# Fitting a nanobody to a strand and helix of a HicB antitoxin

This site poses a mixed chemical problem: a binder has to cover nonpolar side chains while satisfying the backbone groups, serine hydroxyls and acids around them. The target was a HicB family antitoxin from an Actinomycetes toxin-antitoxin system, and the binder was a 125-residue nanobody. All structures and outcomes here came from computation, not from experiment.

Target sequence: MSKAVGTPRLADRFSYSVSYSTDDGSFVATVAEFPSLSWIAEERRAAEDGLVAVVEEVLLDMEHSGESVPQPFGERVFSGKFNLRLPTSLHRELALRAEREHQSLNTVVVSLLSRRT

Starting nanobody: QVQLQESGGGLVQAGGSLRLSCAASGRTFSIYGIGWFRQAPGKEREFVATIHISYALTYYTDSVKGRFTISRDNAKNTVYLQMNSLKPDDTAVYYCAANRRFSDKHYSESLYDYWGQGTQVTVSS

Predicted complex (target, then binder):
């Protein structure tokens, strides 16, 4: 294992993505925890590095103004359980499907949510 | 489509103040920044200031730092440019412009997808 330099800066712990945008003719970096931030650059690394720097600037301003910062997604715990409320007609449709397919309601819902298009 | 409309231009004496407004309408969820450019007669249009619609990110050209302040009112989808200590050299048509991305090239017109019609600011000596 490498020697730890310490915990990475908060700005480095967020969920960054970089992709090429034909519309912008450039690489676009986005970060899930800050949905209205993006950064473009001609090179992939520059797009991500630029966005990380902007996030760091935003975090400093939030701290100064007393705003709460978002928790990084990678540090959240997800149980896989949550409460779902449905229209009664959709609930009935799912229950009928589960009956026809000999599966639990939960399994039917998970299968439908997992489908790829 | 995003539509931008400037207002607040006019004639003012040197040392005076004006506040420009830029109202955005249409598919405003597709933009993340609104900025100001200006064009004096016979000159190229130049960057003045820009602000991110959600975060405390502002950028200014050097000649207006300390005199101009950009701000926003998200409830009204409006960005303001408060211009203080105006000089004759500030005389120009001021355009607001909107972009979908931020970059270290925020001063470049090519980053801005949508433009207003412009409002005249005249500073008399």
């Amino acid at each position: 294992m490498s020697k730890a330099v310490g915990t990475p800066r908060l700005a480095d712990r967020f969920s960054y993505s970089v992709s090429y945008s034909t519309d912008d003719g450039s690489f676009v970096a986005t970060v899930a925890e800050f949905p209205s931030l993006s950064w473009i650059a001609e090179e992939r690394r520059a797009a991500e590095d630029g966005l990380v720097a902007v996030v760091e600037e935003v975090l400093l301003d939030m701290e100064h103004s007393g705003e709460s910062v978002p928790q990084p997604f990678g540090e959240r715990v997800f149980s896989g359980k949550f409460n779902l409320r449905l229209p009664t007609s959709l609930h009935r449709e799912l229950a009928l499907r589960a009956e026809r397919e000999h599966q639990s309601l939960n399994t039917v819902v998970v299968s439908l949510l997992s489908r790829r298009t | 489509q995003v539509q931008l409309q400037e207002s607040g231009g006019g004639l003012v004496q040197a040392g005076g103040s004006l506040r420009l407004s830029c109202a955005a309408s249409g598919r405003t969820f597709s933009i993340y920044g609104i900025g100001w450019f200006r064009q004096a007669p016979g000159k190229e249009r130049e960057f003045v200031a820009t602000i991110h619609i959600s975060y405390a990110l502002t950028y200014y050209t050097d000649s207006v730092k300390g005199r101009f302040t950009i701000s926003r009112d998200n409830a009204k989808n409006t960005v303001y440019l408060q211009m203080n200590s105006l000089k004759p050299d500030d005389t120009a048509v001021y355009y607001c412009a909107a972009n979908r991305r931020f970059s270290d090239k925020h001063y470049s017109e090519s980053l801005y997808d949508y433009w207003g019609q412009g409002t005249q600011v005249t500073v008399s000596s």

Numbering runs sequentially along each chain rather than by an antibody scheme. Each design was made from, and compared with, the best one so far, which I call the parent.

In the starting model, the nanobody's CDR2 lay across a target loop (F34, S36, L37) and helix (V54 to M62). Its CDR3 ran along the target strand carrying W39 and I40, and reached the target acids D24 and E42.

## The CDR2 patch and the contact with target E42

For Y55->L in CDR2, the model expected binding to fall. The tyrosine had rested against target F34, S36, L37, V58 and M62, and with leucine the nanobody could not be placed reliably. Leucine is hydrophobic too, but it may be too small to span such a broad patch.

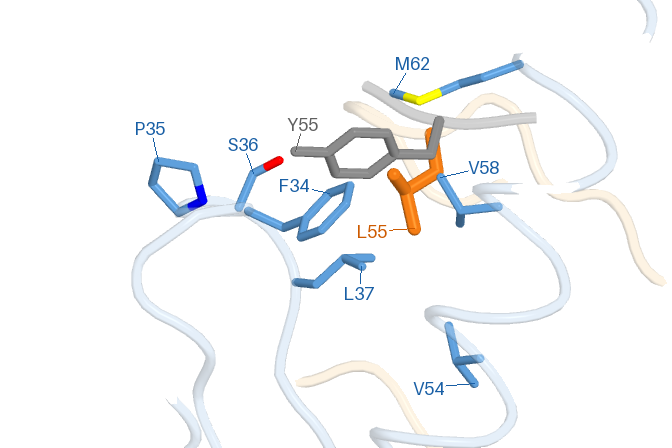
Y55->L laid onto the parent's pose near target F34, L37, V58 and M62, with the old side chain gray, the new one orange and target residues blue. In every panel, a dashed line is a polar contact in that particular model; the text follows the consensus of the predictions, so the two can differ.

The complex with the CDR3 variant K105->H was predicted to be about as tight as the parent's. The lysine's salt bridge to target E42 disappeared and histidine found no lasting partner, while binder D104 gained a contact with target W39. Either the bridge was worth little or the new contact offset its loss. The mutation was not kept.

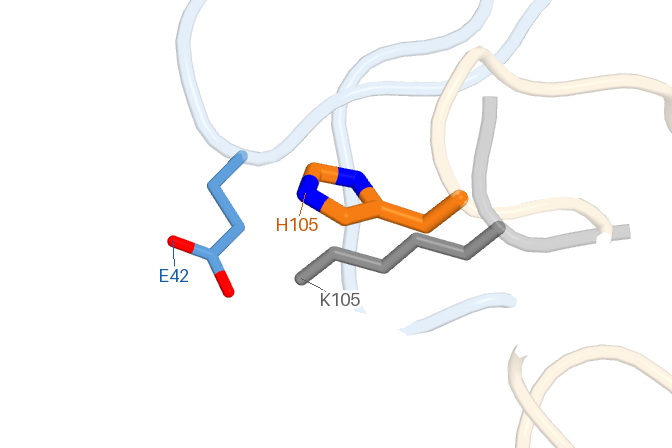
K105->H beside target E42.

The H52->I/L57->V/L111->I variant's predicted affinity decreased. In the parent, H52 had hydrogen-bonded to the backbone of target S36, L57 had touched target V54, E57 and V58, and L111 had met target I40. The variant had no dependable pose. Isoleucine cannot make that side-chain hydrogen bond and valine has less reach than leucine, but no single mutation could be blamed.

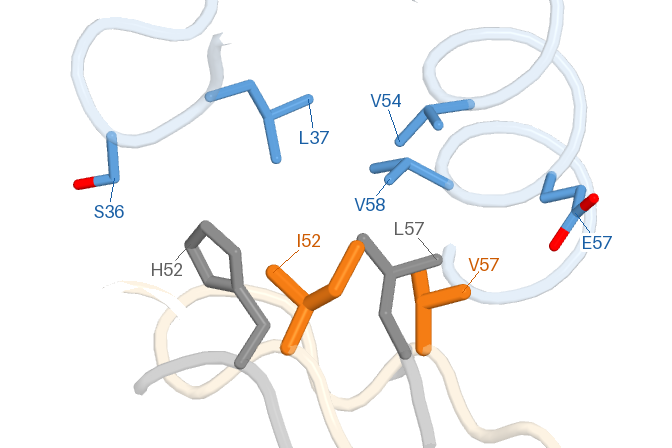
H52->I and L57->V with target S36, L37, V54, E57 and V58.

Given Y55->I, the model expected diminished binding. It found no trustworthy arrangement to replace the tyrosine's packing between the target loop and helix. As with leucine, the likely lesson was that hydrophobicity alone does not stand in for a broad, flat ring.

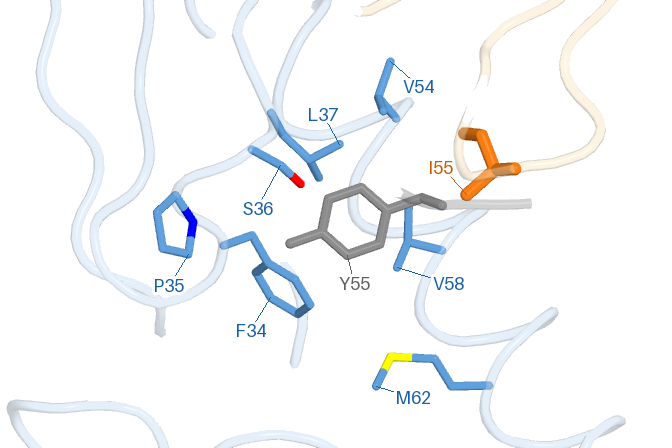
Y55->I among target F34, S36, L37, V58 and M62.

For Y55->H, binding was expected to drop. Histidine kept a flat ring, though a smaller and more polar one, and the pose was again uncertain. Together, the three replacements suggested that this mostly nonpolar patch prefers a large aromatic side chain. They did not separate the role of tyrosine's ring from that of its hydroxyl.

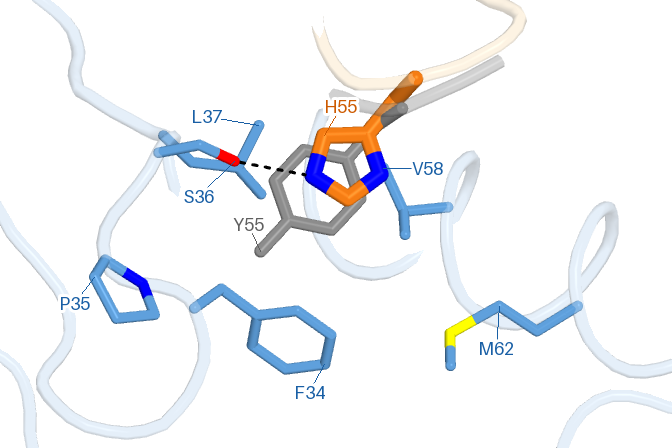
Y55->H facing target F34, P35, S36, L37, V58 and M62.

## Around target I40 and S36

The S103->W variant was modelled as binding about as tightly as the parent. Serine at this CDR3 position had touched target I40, and tryptophan did the same, while binder D104 picked up a contact with target W39. The much larger side chain found no additional partner of its own, and the starting design remained the parent.

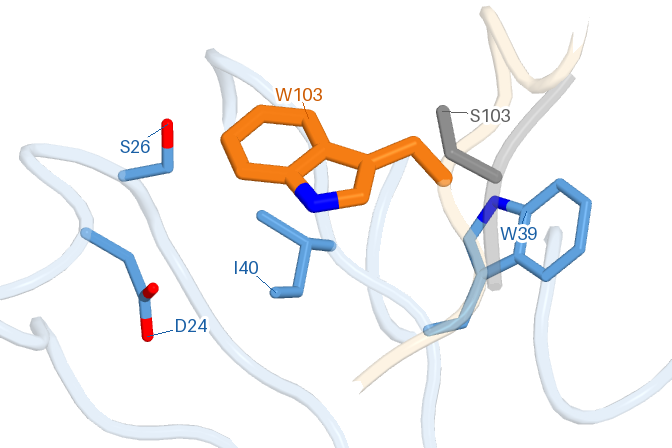
S103->W near target D24, S26, W39 and I40.

The S54->D variant's computed affinity increased. The binder's serine had hydrogen-bonded to target S36, and aspartate kept a hydrogen bond while also fitting against that residue. A carboxylate is a strong acceptor, which may explain the gain. The salt bridge from binder K105 to target E42 was lost along the way, another sign that it was dispensable. This design became the parent.

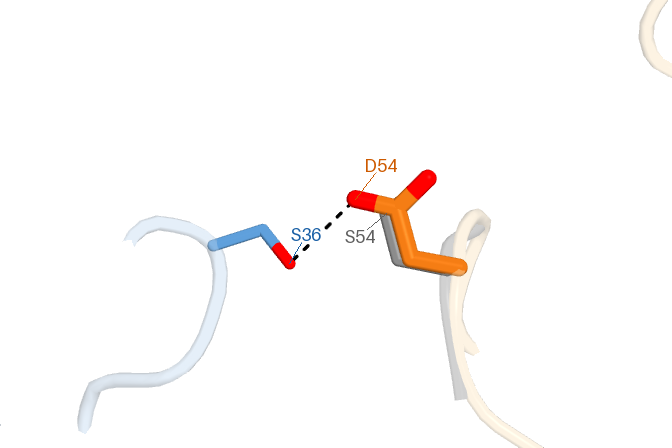
S54->D next to target S36.

Given H52->L/A56->Y/L111->F, the model expected greatly diminished binding and could not settle on a pose. Leucine removed the hydrogen bond from H52 to the backbone of target S36. The other two mutations added bulk where A56 had met target D61 and L111 had met target I40. Lost bonding or crowding could each have contributed. Both designs that replaced H52 also changed L111, so neither position was tested alone.

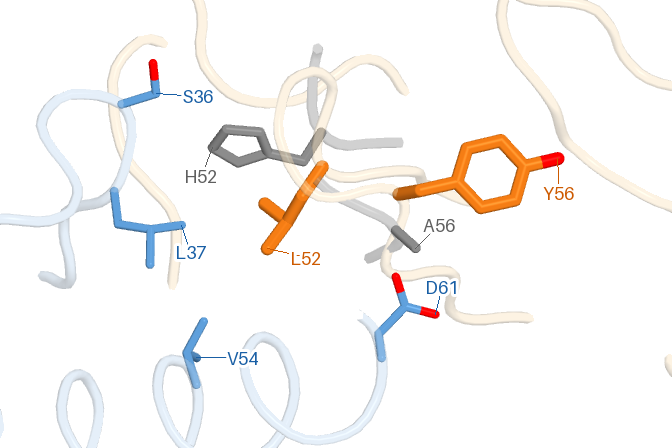
H52->L and A56->Y with target S36, L37, V54 and D61.

For S103->G, the model expected binding to rise. In the current parent, the serine had touched target I40 and hydrogen-bonded to its backbone, whereas glycine only grazed target W39 and I40. The gain appeared next door, where binder D104 formed a hydrogen bond to target W39 and a backbone-to-backbone bond with target I40.

Glycine allows backbone angles that other residues disfavor, so it plausibly let CDR3 line up better with the strand. The mutation was carried forward with S54->D.

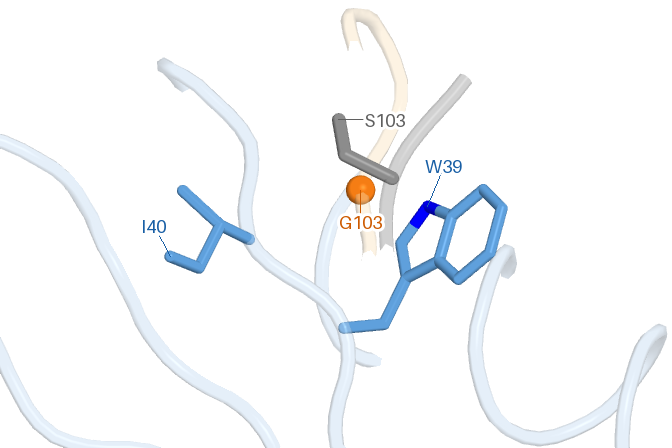
S103->G alongside target W39 and I40.

## The target W39 strand and the CDR1 edge

The complex with the I34->V/F102->L/H106->Y variant was predicted to be tighter than the parent's. Binder position 34 in CDR1 had no persistent target contact before or after. L102 preserved the phenylalanine's packing against target W39 and its backbone bond with target I40, while Y106 lay against W39, which histidine had only brushed. Binder R101 also gained packing and a hydrogen bond at target S38.

Better coverage of the tryptophan or more room for the arginine could explain this, but the mutations were not separated. All three entered the parent.

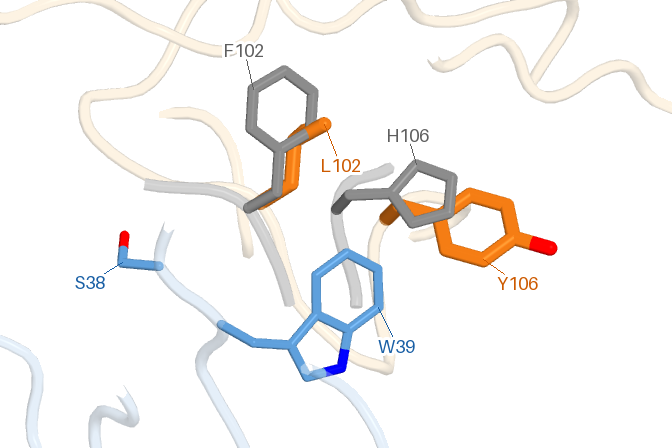
F102->L and H106->Y around target S38 and W39.

The D104->G variant's predicted affinity decreased. Glycine retained the backbone bond with target I40 but lost the hydrogen bond to target W39, and binder R101 lost its bond to target S38. Glycine had helped one position earlier in the chain, but here it removed a side chain that seemed to be doing useful work. D104 stayed.

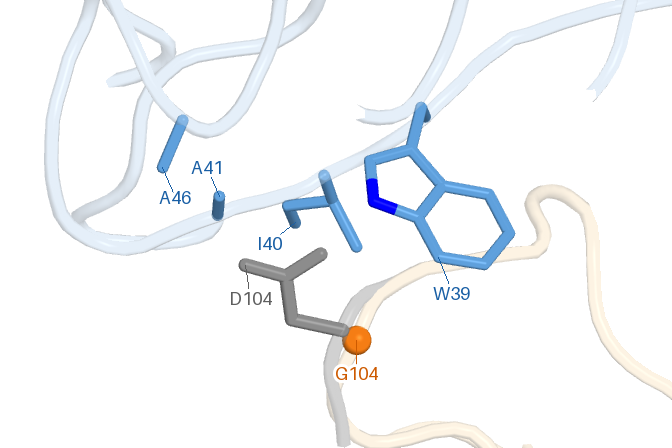
D104->G with target W39, I40, A41 and A46.

Given Y32->F in CDR1, the model expected essentially unaltered binding. Either ring leaned on target S36, and binder Y55 gained a contact with that serine too. The hydroxyl of Y32 apparently added little, and the parent was retained.

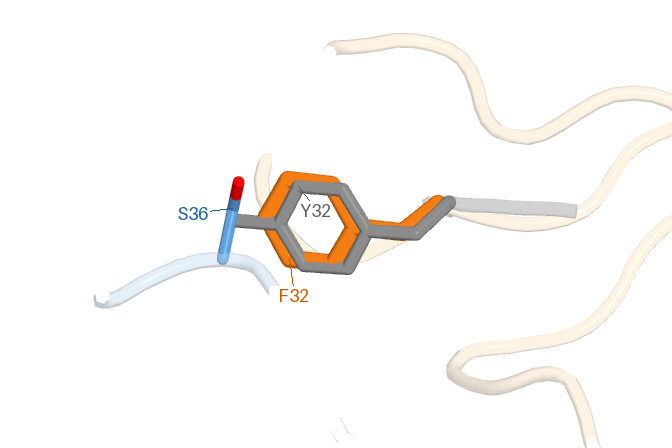
Y32->F beside target S36.

For L102->Y, binding was expected to fall sharply. Tyrosine still touched target W39 and kept the backbone bond with target I40, so its own contacts did not explain the drop. Its neighbor R101, however, lost both its packing and its hydrogen bond at target S38.

Those contacts had also been missing when the binder carried F102, so a ring here may hinder the arginine. Since phenylalanine had been workable in earlier parents, tyrosine's hydroxyl may have imposed a further cost.

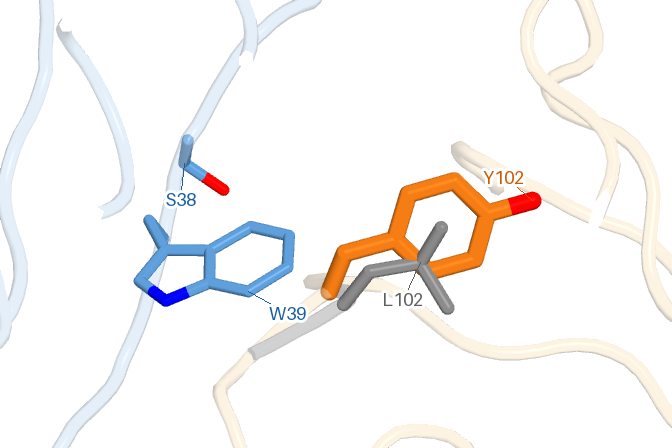
L102->Y near target S38 and W39.

The Y32->A variant was predicted to bind about as tightly as the parent. Alanine gave up the contact with target S36, binder H52 lost packing against target S36 and L37, and binder R101 lost packing against target S38. In exchange, binder Y55 reached target S36 and binder Y59 reached target W39. The interface seemed able to compensate for the missing ring, but the mutation was not adopted.

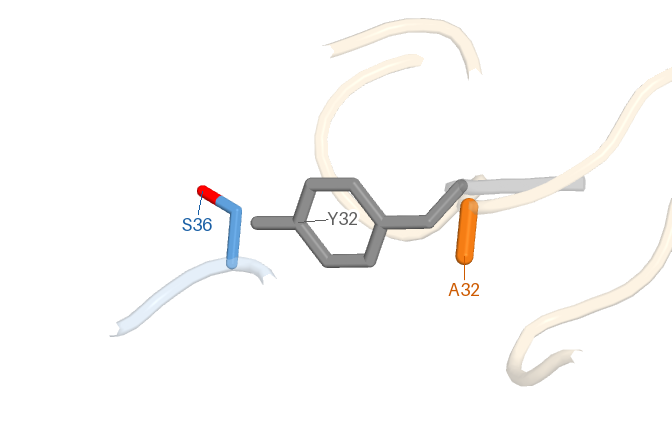
Y32->A beside target S36.

## Between the target helix and strand

The L57->F variant's modelled affinity increased. Leucine had touched only the target helix, at V54, E57 and V58. Phenylalanine kept target V54 and V58, gave up E57, and reached L37 and W39. Binder Y55 gained a contact with target S36, and binder Y59 gained one with target W39.

The larger ring thus traded a charged neighbor for two hydrophobic ones, and probably filled the space between helix, loop and strand more completely. This design became the parent.

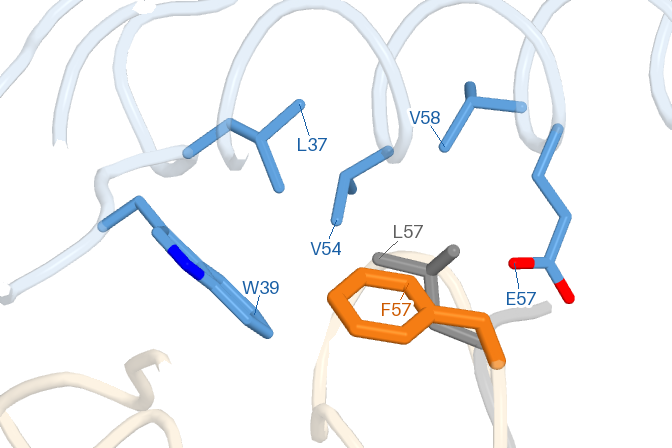
L57->F among target L37, W39, V54, E57 and V58.

## CDR3 from target D24 to A41

Given R101->A/L102->A/D104->S, the model expected much weaker binding, and it produced no reliable pose. R101 had formed a salt bridge with target D24, hydrogen-bonded to target S38, and lain against target V28, S38 and I40. L102 had covered target W39, while D104 had hydrogen-bonded to it and touched target A41.

Alanine and serine can in principle make the same backbone bonds to target I40, so the result suggested that backbone pairing needs support from side chains. It did not show how the loss was shared among the three.

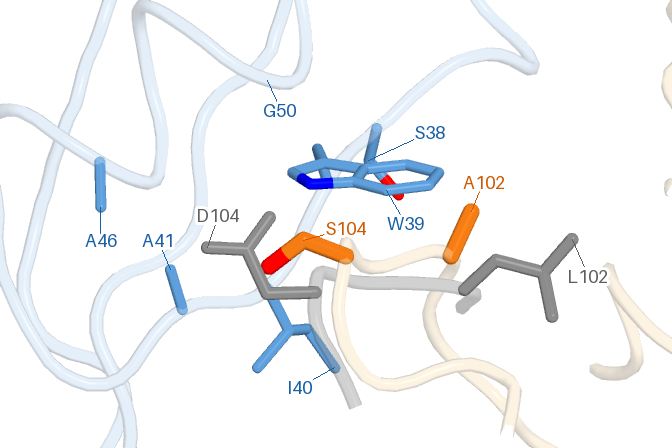
L102->A and D104->S laid onto the parent's pose near target S38, W39, I40 and A41.

For R101->Y, the model expected a large fall in binding. Tyrosine still lay against target V28, S38 and I40, but the salt bridge to D24 and the hydrogen bond to S38 were gone. In CDR2, Y55 also lost its contact with target S36, and F57 lost its contact with target W39. Covering the same surface was apparently not enough without arginine's charged, hydrogen-donating tip, so R101 stayed.

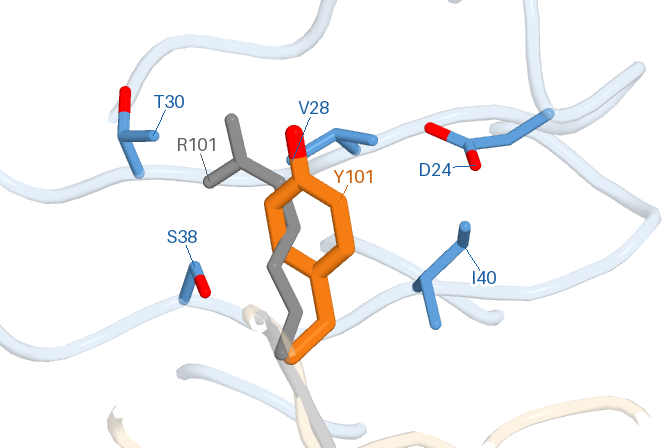
R101->Y with target D24, V28, T30, S38 and I40.

## The whole interface

The best design carried I34->V/S54->D/L57->F/F102->L/S103->G/H106->Y. It was predicted to bind far better than the starting nanobody, and its interface was modelled with confidence.

Final nanobody: QVQLQESGGGLVQAGGSLRLSCAASGRTFSIYGVGWFRQAPGKEREFVATIHIDYAFTYYTDSVKGRFTISRDNAKNTVYLQMNSLKPDDTAVYYCAANRRLGDKYYSESLYDYWGQGTQVTVSS

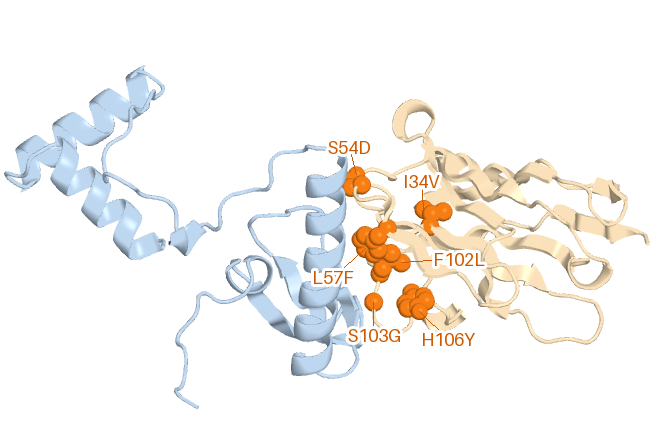
The final complex, with the target pale blue, the binder pale orange and the side chains that differ from the start as orange spheres.

In CDR2, the predictions favored large aromatics over the nonpolar surface: tyrosine at 55 against target F34, L37 and V58, and phenylalanine at 57 reaching from the target helix to W39. Target S36 was best served by polar partners, with aspartate preferred to serine at binder position 54. Binder H52 also bonded to S36 and looked worth keeping, although it was only changed in combination.

In CDR3, they favored arginine at 101 for target D24 and S38, glycine at 103, and aspartate at 104 for target W39, with the backbones of 102 and 104 bonded to target I40. Leucine at 102 and tyrosine at 106 were supported as part of a group that included V34. The binder's ring at 32 and its lysine at 105 mattered little.

The predictions argued against smaller side chains at binder position 55, tyrosine at 101 or 102, glycine at 104, and trimming 101, 102 and 104 together. Overall, they favored a binder that filled the hydrophobic patch with aromatic rings while keeping the salt bridge to target D24 and the hydrogen bonds along the strand.